# Reshaping a helical minibinder against a Psychrobacter CdiI protein

The target is a CdiI immunity protein domain-containing protein from Psychrobacter, and this sequence may be one domain of it: MVSYTEIRHRVLDSFYSYLLDKPQDCNSYESILGYTLYDFETGFSDIEVFIIDFVVYVLCQDFADSQDLAKTLKKSLLERIDYDFAGFIRQIKPGIDDREEFLADLYSMGLISEQRRQG

The starting design is a 69-residue minibinder: SDEAILAWYQNRKKELDREFIEVINAYHRGEISYEEARRRQRELFEEKERLKKEKRAFERRVREREEEQ

Backbone model:
């Protein structure tokens, strides 16, 4: 099973490192987020990509100059939620720090209803 | 009141976000090392996570109280 907490921490760690040591051609939070996504471009399952995209989408909300990336990610996330959300969620490690936290975060961001959060 | 408690959580989150920016700026000014900046980022992240969990627990208690009425 996939750990939401582990993947979230890895994505955030990558982003935080880029905030300190920005690539030379980086001039916006959106480009920093792009470099963060690129660190996770290959070697991940569909559910892992879903989590990675969501974590970056949340970061876009905290850094207001990322509207174009946020719109792209939101569209992709909503399409994935429409296709087999229950199947994706069952692949996430159960518990308050993983599956429950991911569902709560999705709800907080307005991507799922309260009914879907409960299950 | 429930509103005052929720406002406290929001205000505390804003304080933590401000401290996070201060760490980045201190590093760019050369006031702290890379290792110290990363340590402070992790500490602030952990405190933000504790705050998020506490707020969610509080919101559950409010919701449960309202459902009993």
């Amino acid at each position: 099973m996939v750990s939401y907490t582990e993947i979230r921490h890895r994505v955030l760690d990558s982003f935080y490192s880029y905030l300190l040591d920005k690539p030379q051609d980086c001039n916006s939070y959106e480009s920093i987020l792009g470099y963060t996504l690129y660190d996770f471009e290959t070697g991940f399952s569909d559910i892992e990509v879903f989590i990675i995209d969501f974590v970056v989408y949340v970061l876009c909300q905290d850094f207001a100059d990322s509207q174009d990336l946020a719109k792209t990610l939101k569209k992709s996330l909503l399409e994935r939620i429409d296709y087999d959300f229950a199947g994706f969620i069952r692949q996430i490690k159960p518990g308050i720090d993983d599956r429950e936290e991911f569902l709560a975060d999705l709800y907080s961001m307005g991507l799922i209803s309260e009914q879907r959060r409960q299950g | 009141s429930d509103e005052a408690i929720l406002a406290w959580y929001q205000n505390r989150k804003k304080e933590l976000d401000r401290e996070f920016i201060e760490v980045i700026n201190a590093y760019h000014r050369g006031e702290i090392s890379y290792e110290e900046a990363r340590r402070r980022q992790r500490e602030l992240f952990e405190e933000k996570e504790r705050l998020k969990k506490e707020k969610r627990a509080f919101e559950r208690r409010v919701r449960e109280r309202e459902e009993e009425q």

The site is mostly helical. On the target, Leu12, Tyr16, Leu19 and Leu20 form a hydrophobic strip bordered by Asp13, Ser17 and Asp21, with Arg8 and the acidic Glu101 and Asp105 farther along. The binder lays both of its helices over this surface. Helix 1 presents Phe20, Ile24, Tyr27 and His28, and helix 2 presents a longer face that begins at Tyr34. All structures and binding effects described here are computed predictions, not measurements.

## The margins of the interface

The first step changes the binder's Ile21 to Ser and is predicted to impair binding. Ile21 lies in helix 1 and has no consistent contact with the target, yet the serine variant cannot be placed reliably on the site. The contacts do not explain this, though serine may support the helix less well. The starting design remains the current lead.

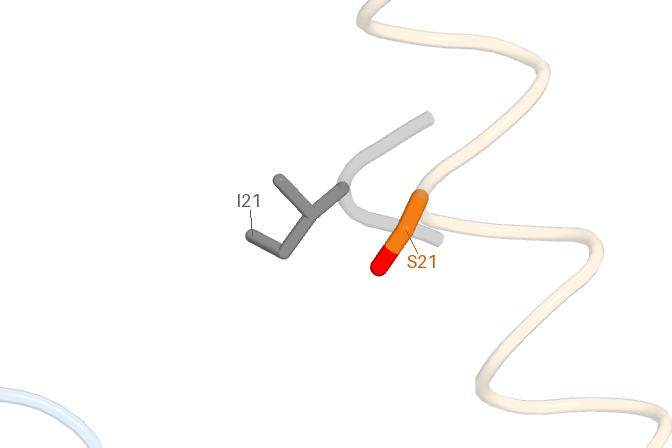
Ile21 to Ser, with the old side chain gray and the new one orange; target residues, blue in the close-ups, are too distant to appear here. These views use one predicted model apiece and draw its polar contacts as dashes; the text counts only contacts that most of the models share.

Changing Lys52 to Ser in the binder's helix 2 gives a predicted loss. The lysine forms salt bridges with target Glu101 and Asp105, and without it no dependable binding mode emerges. Serine is short and neutral, so it probably cannot serve this acidic patch.

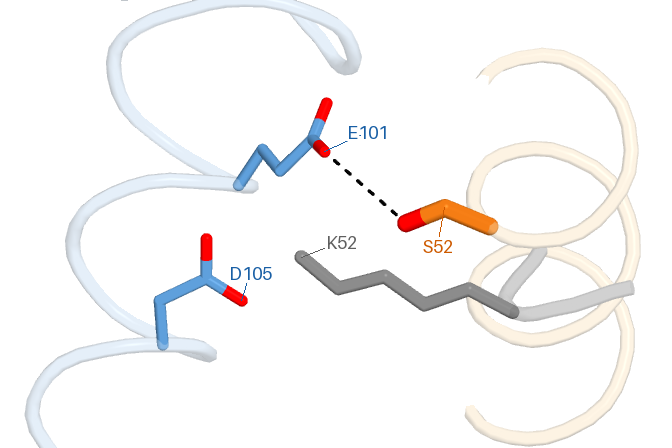
Lys52 to Ser, beside target Glu101 and Asp105.

At the same position, Lys52 to Pro underperforms in silico. The charge that pairs with target Glu101 and Asp105 is again gone, and the binder's placement is uncertain. Proline also tends to break helices, although the serine result suggests that a loss here needs no such disruption.

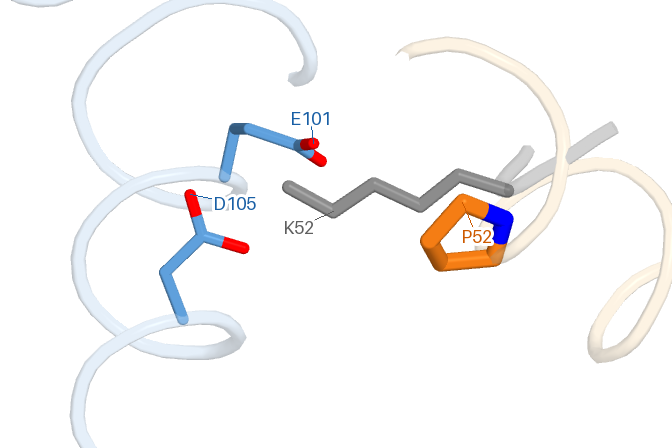
Lys52 to Pro, laid onto the earlier design's pose, with target Glu101 and Asp105.

The next step, Tyr34 to Thr, comes out behind in the prediction. Near the start of the binder's helix 2, the tyrosine rests against target Leu20 and Asp21, whereas the threonine variant finds no convincing arrangement. A short, branched side chain probably falls short of those residues.

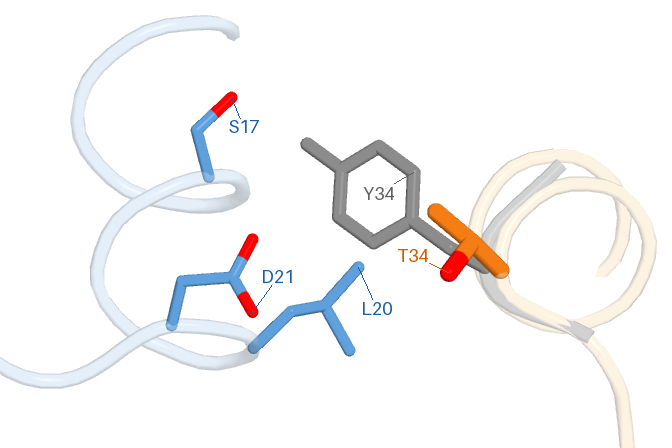
Tyr34 to Thr, with target Ser17, Leu20 and Asp21.

Substituting the binder's Lys52 to His is predicted to weaken binding. The complex is too uncertain to show whether anything replaces the salt bridges to target Glu101 and Asp105. Histidine is shorter than lysine and mostly uncharged at neutral pH, so serine, proline and histidine together suggest a need for a positive charge with a long reach. Lys52 stays.

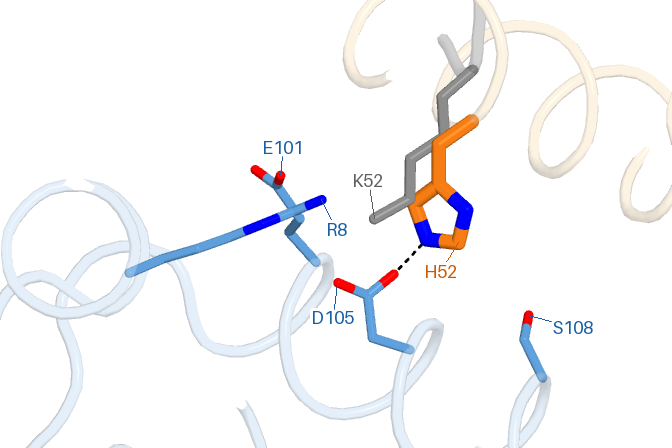
Lys52 to His, among target Arg8, Glu101, Asp105 and Ser108.

Tyr34 to Arg is predicted to improve binding, and this variant becomes the current lead. The binder gives up the tyrosine's contact with target Leu20, but the arginine still lies against target Asp21, now forms a salt bridge with it, and donates a hydrogen bond to target Ser17. Read alongside threonine, this suggests that the gain comes from reaching the polar rim of the strip with a complementary charge, since merely removing the ring does not help.

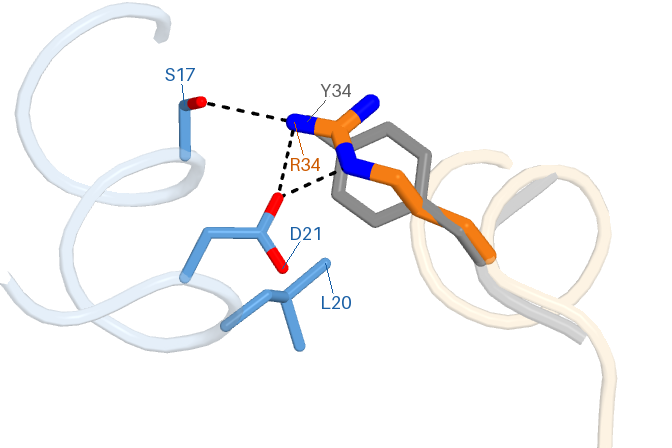
Tyr34 to Arg, with target Ser17, Leu20 and Asp21.

## The helix 1 face and the acidic patch

With Arg34 in place, changing the binder's His28 to Gln produces a large predicted loss. His28 hydrogen-bonds to the backbone of target Leu20, and the glutamine variant has no well-defined position on the target. Glutamine can donate hydrogen bonds too, so the shape and relative rigidity of the imidazole ring may be what matters. A backbone partner has little freedom to move toward a new donor.

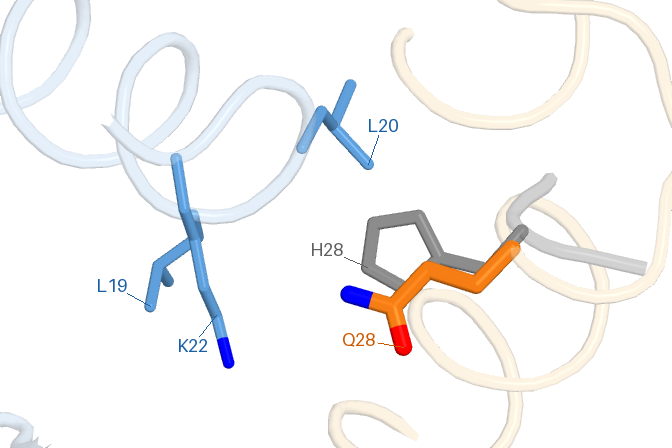
His28 to Gln, near target Leu19, Leu20 and Lys22.

Phe20 to Thr, earlier in the binder's helix 1, falls far behind in the prediction. In the current lead, the phenyl ring nestles against target Tyr16, Leu19 and Phe63; with threonine, the modelled complex is no longer trustworthy. A small, partly polar side chain presumably leaves too much of this hydrophobic surface uncovered.

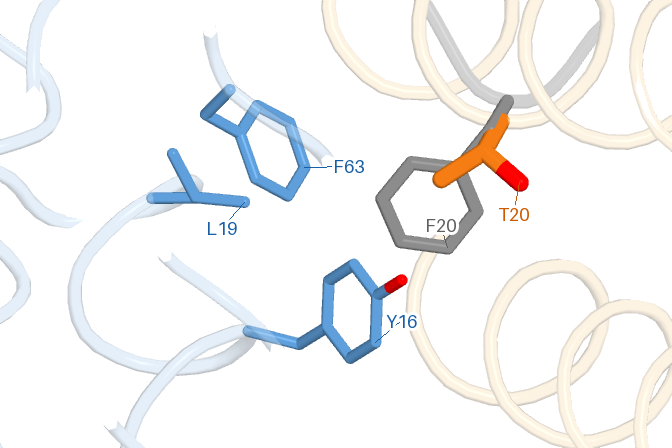
Phe20 to Thr, with target Tyr16, Leu19 and Phe63.

On the binder's helix 2, Arg56 to Gln is predicted to impair binding severely. The arginine makes salt bridges with target Glu101 and Asp105 and leans on target Ala104, while the variant cannot be positioned with any certainty. Glutamine is polar and fairly long but neutral. As with Lys52, the likely lesson is that this arrangement depends on positive charge opposite the acidic patch.

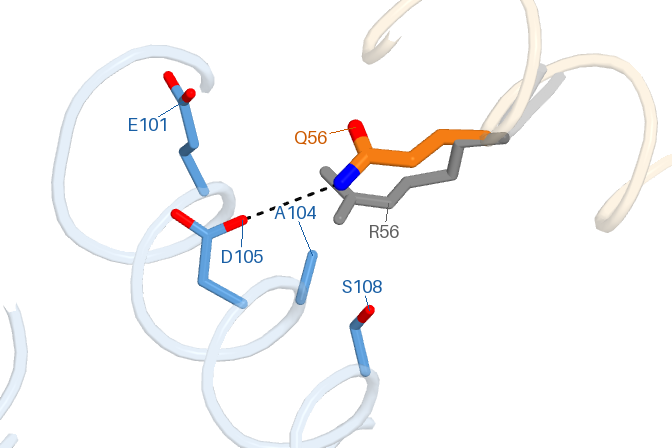
Arg56 to Gln, with target Glu101, Ala104, Asp105 and Ser108.

The binder substitution Tyr27 to Phe underperforms the current lead in silico. The ring still touches target Leu20, but removing the hydroxyl removes the hydrogen bond to target Asp21. Nearby, binder Arg34 and Arg38 lose contacts with target Ser17, and binder Gln41 no longer rests on target Tyr16. A new salt bridge from binder Lys48 to target Asp62 apparently does not compensate. The hydroxyl may help align this end of the interface, and Tyr27 is retained.

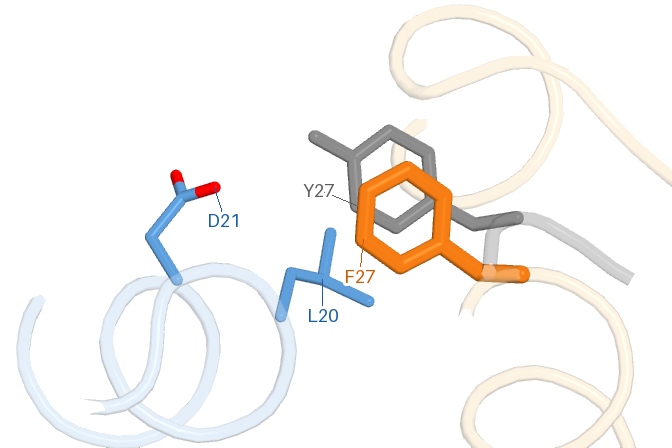
Tyr27 to Phe, beside target Leu20 and Asp21.

## The middle of helix 2 and the hydrophobic strip

Gln41 to Met comes out ahead in the prediction and joins Arg34 in the current lead. The binder's glutamine lies against target Tyr16 and Leu20 and hydrogen-bonds to the Tyr16 backbone. Methionine keeps the packing and gives up the hydrogen bond, which suggests that a flexible, nonpolar side chain better suits these neighbors.

The binder also shifts on the target, and that may contribute. Its Ile24 now meets target Leu20, and its Tyr27 settles against target Asp21. Binder Arg38 trades its salt bridge with target Asp13 for simple packing and leaves target Leu20, while binder Phe45 moves off target His9.

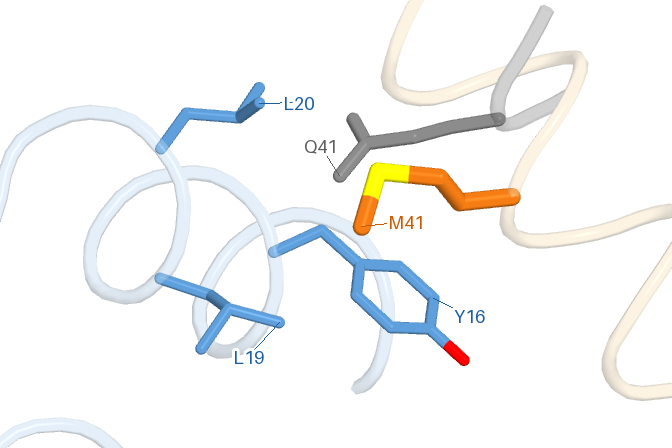
Gln41 to Met, with target Tyr16, Leu19 and Leu20.

One turn along the binder's helix, Phe45 to Trp brings a predicted loss. Phenylalanine now sits against target Leu12, Val58 and Leu59, and tryptophan keeps these partners while adding target Arg8. The contacts alone do not account for the result; the larger ring may simply fit less comfortably.

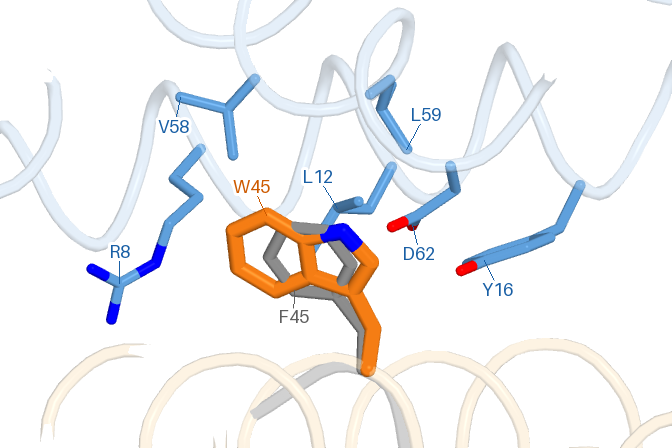
Phe45 to Trp, surrounded by target Arg8, Leu12, Tyr16, Val58, Leu59 and Asp62.

Changing the binder's Ala37 to Trp underperforms by a wide margin in silico. The alanine's methyl group lies directly against target Leu20, and the tryptophan variant yields no credible complex. Where so short a side chain already reaches the target, there is probably no room for an indole ring.

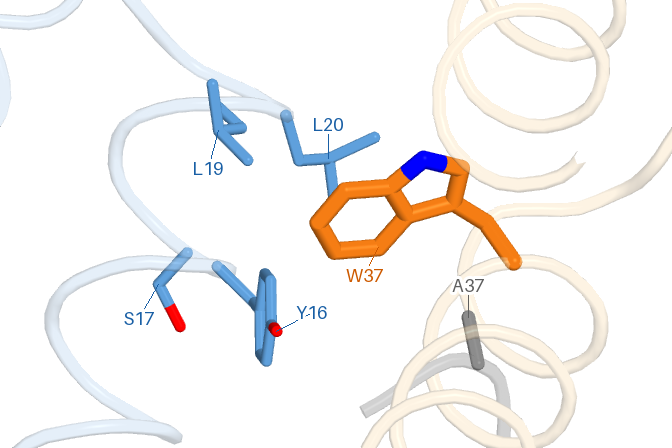
Ala37 to Trp, with target Tyr16, Ser17, Leu19 and Leu20.

Arg42 to Tyr leaves predicted binding about unchanged, so the current lead keeps its arginine. That side chain runs along target His9, Leu12 and Asp13 and forms a salt bridge with Asp13. Tyrosine covers target His9, Leu12 and Tyr16 and offers Asp13 a hydrogen bond instead.

Elsewhere, binder Arg38 regains its salt bridge to target Asp13, and binder Arg34 touches target Leu20. Against that, binder Ile24 loses target Leu20, binder Tyr27 loses target Asp21, and binder Asp17 approaches the like-charged target Asp62. The changes appear roughly to cancel.

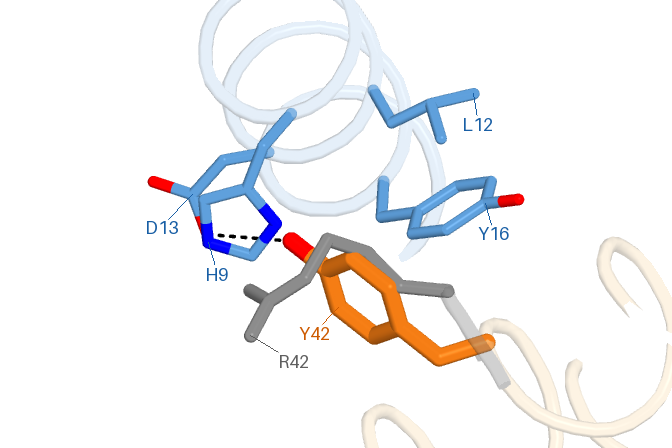
Arg42 to Tyr, with target His9, Leu12, Asp13 and Tyr16.

At the same binder position, Arg42 to Asn gives a large predicted loss. Asparagine only grazes target Tyr16 and makes none of the arginine's contacts with target His9, Leu12 and Asp13. Binder Ile24 and Tyr27 also lose some packing. Binder Arg38 recovers its salt bridge to target Asp13 and binder Met41 reaches target Leu19, but this is evidently not enough. Since neutral tyrosine is tolerated, position 42 seems to need size and reach more than charge.

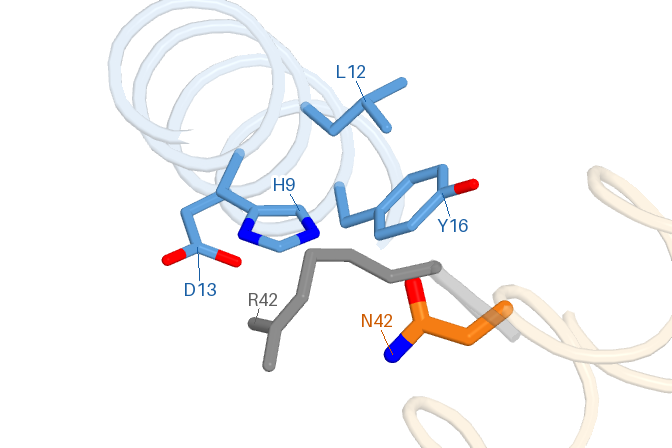
Arg42 to Asn, with target His9, Leu12, Asp13 and Tyr16.

## Helix 1 outside the contact face

The step from Lys14 to Ala is essentially neutral in the prediction and is not carried forward. Neither side chain at this binder position makes a lasting contact with the target. Ile21 also lies off the interface, yet its substitution to serine is a predicted loss, so a lack of contacts does not by itself show that a position is free to change.

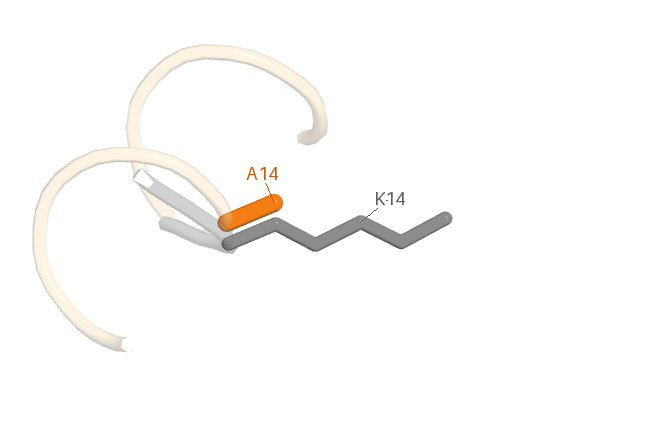
Lys14 to Ala, with no target residue near enough to be drawn.

## Helix 2 on either side of Met41

Phe45 to Ala is predicted to impair binding. The binder's contacts from this position to target Leu12, Val58 and Leu59 give way to a glancing touch on target Tyr16, and the whole binder shifts. Salt bridges form from binder Arg38 to target Asp13 and from binder Glu49 to target Arg8, while binder Ile24 and Tyr27 lose packing against target Leu20 and Asp21, respectively. With both alanine and tryptophan behind, phenylalanine looks like the best size match of those tried.

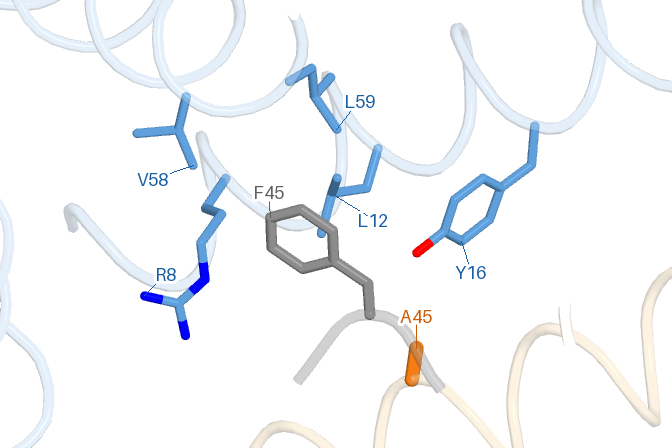
Phe45 to Ala, with target Arg8, Leu12, Tyr16, Val58 and Leu59.

Arg38 to Leu outperforms the current lead in silico and is kept. The binder's arginine lies against target Asp13 and Ser17, with a hydrogen bond to the serine, whereas leucine engages target Tyr16 and Leu20. Binder His28 gains a contact with target Pro23, although binder Ile24 loses target Leu19 and binder Tyr27 parts from target Asp21. The likely explanation echoes Met41: covering the hydrophobic strip is worth more here than the polar contacts given up, which must compete with water.

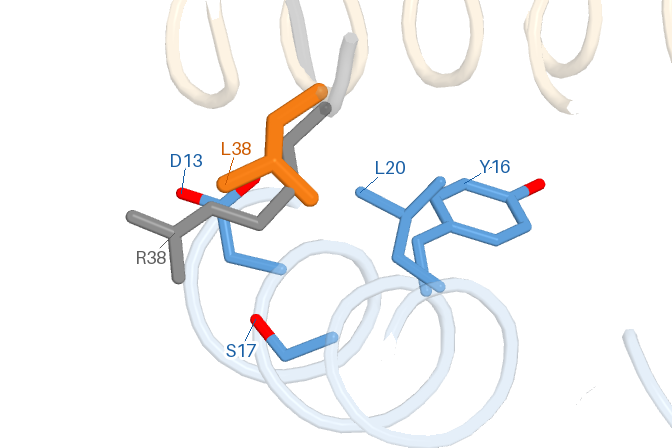
Arg38 to Leu, with target Asp13, Tyr16, Ser17 and Leu20.

## The whole interface

The best design overall carries Tyr34 to Arg, Arg38 to Leu and Gln41 to Met. It comes out far ahead of the starting design in the prediction, and its interface is modelled with confidence.

Its sequence is: SDEAILAWYQNRKKELDREFIEVINAYHRGEISREEALRRMRELFEEKERLKKEKRAFERRVREREEEQ

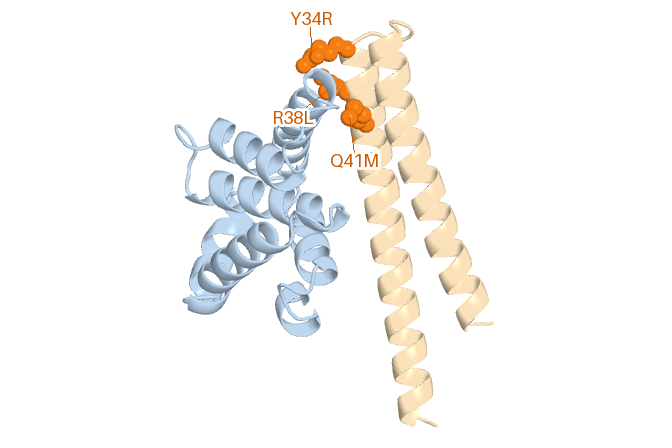
The final complex, with the target pale blue, the binder pale orange and the side chains that differ from the start shown as orange spheres.

The predictions favor a binder that covers target Tyr16, Leu19 and Leu20 with nonpolar side chains. Binder Phe20, Leu38 and Met41 do this, helped by Ile24 and Tyr27. Binder position 45 does best with a phenyl ring against target Leu12, Val58 and Leu59, and position 37 with a small residue. Position 42 calls for a large side chain with a polar tip, such as arginine or tyrosine, that can span target His9 and Leu12 and reach Asp13.

Around that core, the predictions favor well-placed polar groups: binder Arg34 opposite target Asp21, and binder His28 at the backbone of target Leu20. Tyrosine is preferred to phenylalanine at binder position 27, though that comparison predates the loss of its hydrogen bond. Long, positive side chains are favored at binder positions 52 and 56, with a similar caution. Their substitutions are tested opposite target Glu101 and Asp105, but in the final model Lys52 pairs with target Asp62, Arg56 hydrogen-bonds to target Ser108, and binder Lys53 takes over target Asp105.

The changes to avoid in the binder, by these predictions, are short side chains at positions 20, 34, 42 and 45, tryptophan at 37 or 45, glutamine at 28, serine at 21, and removal of the positive charge at 52 or 56.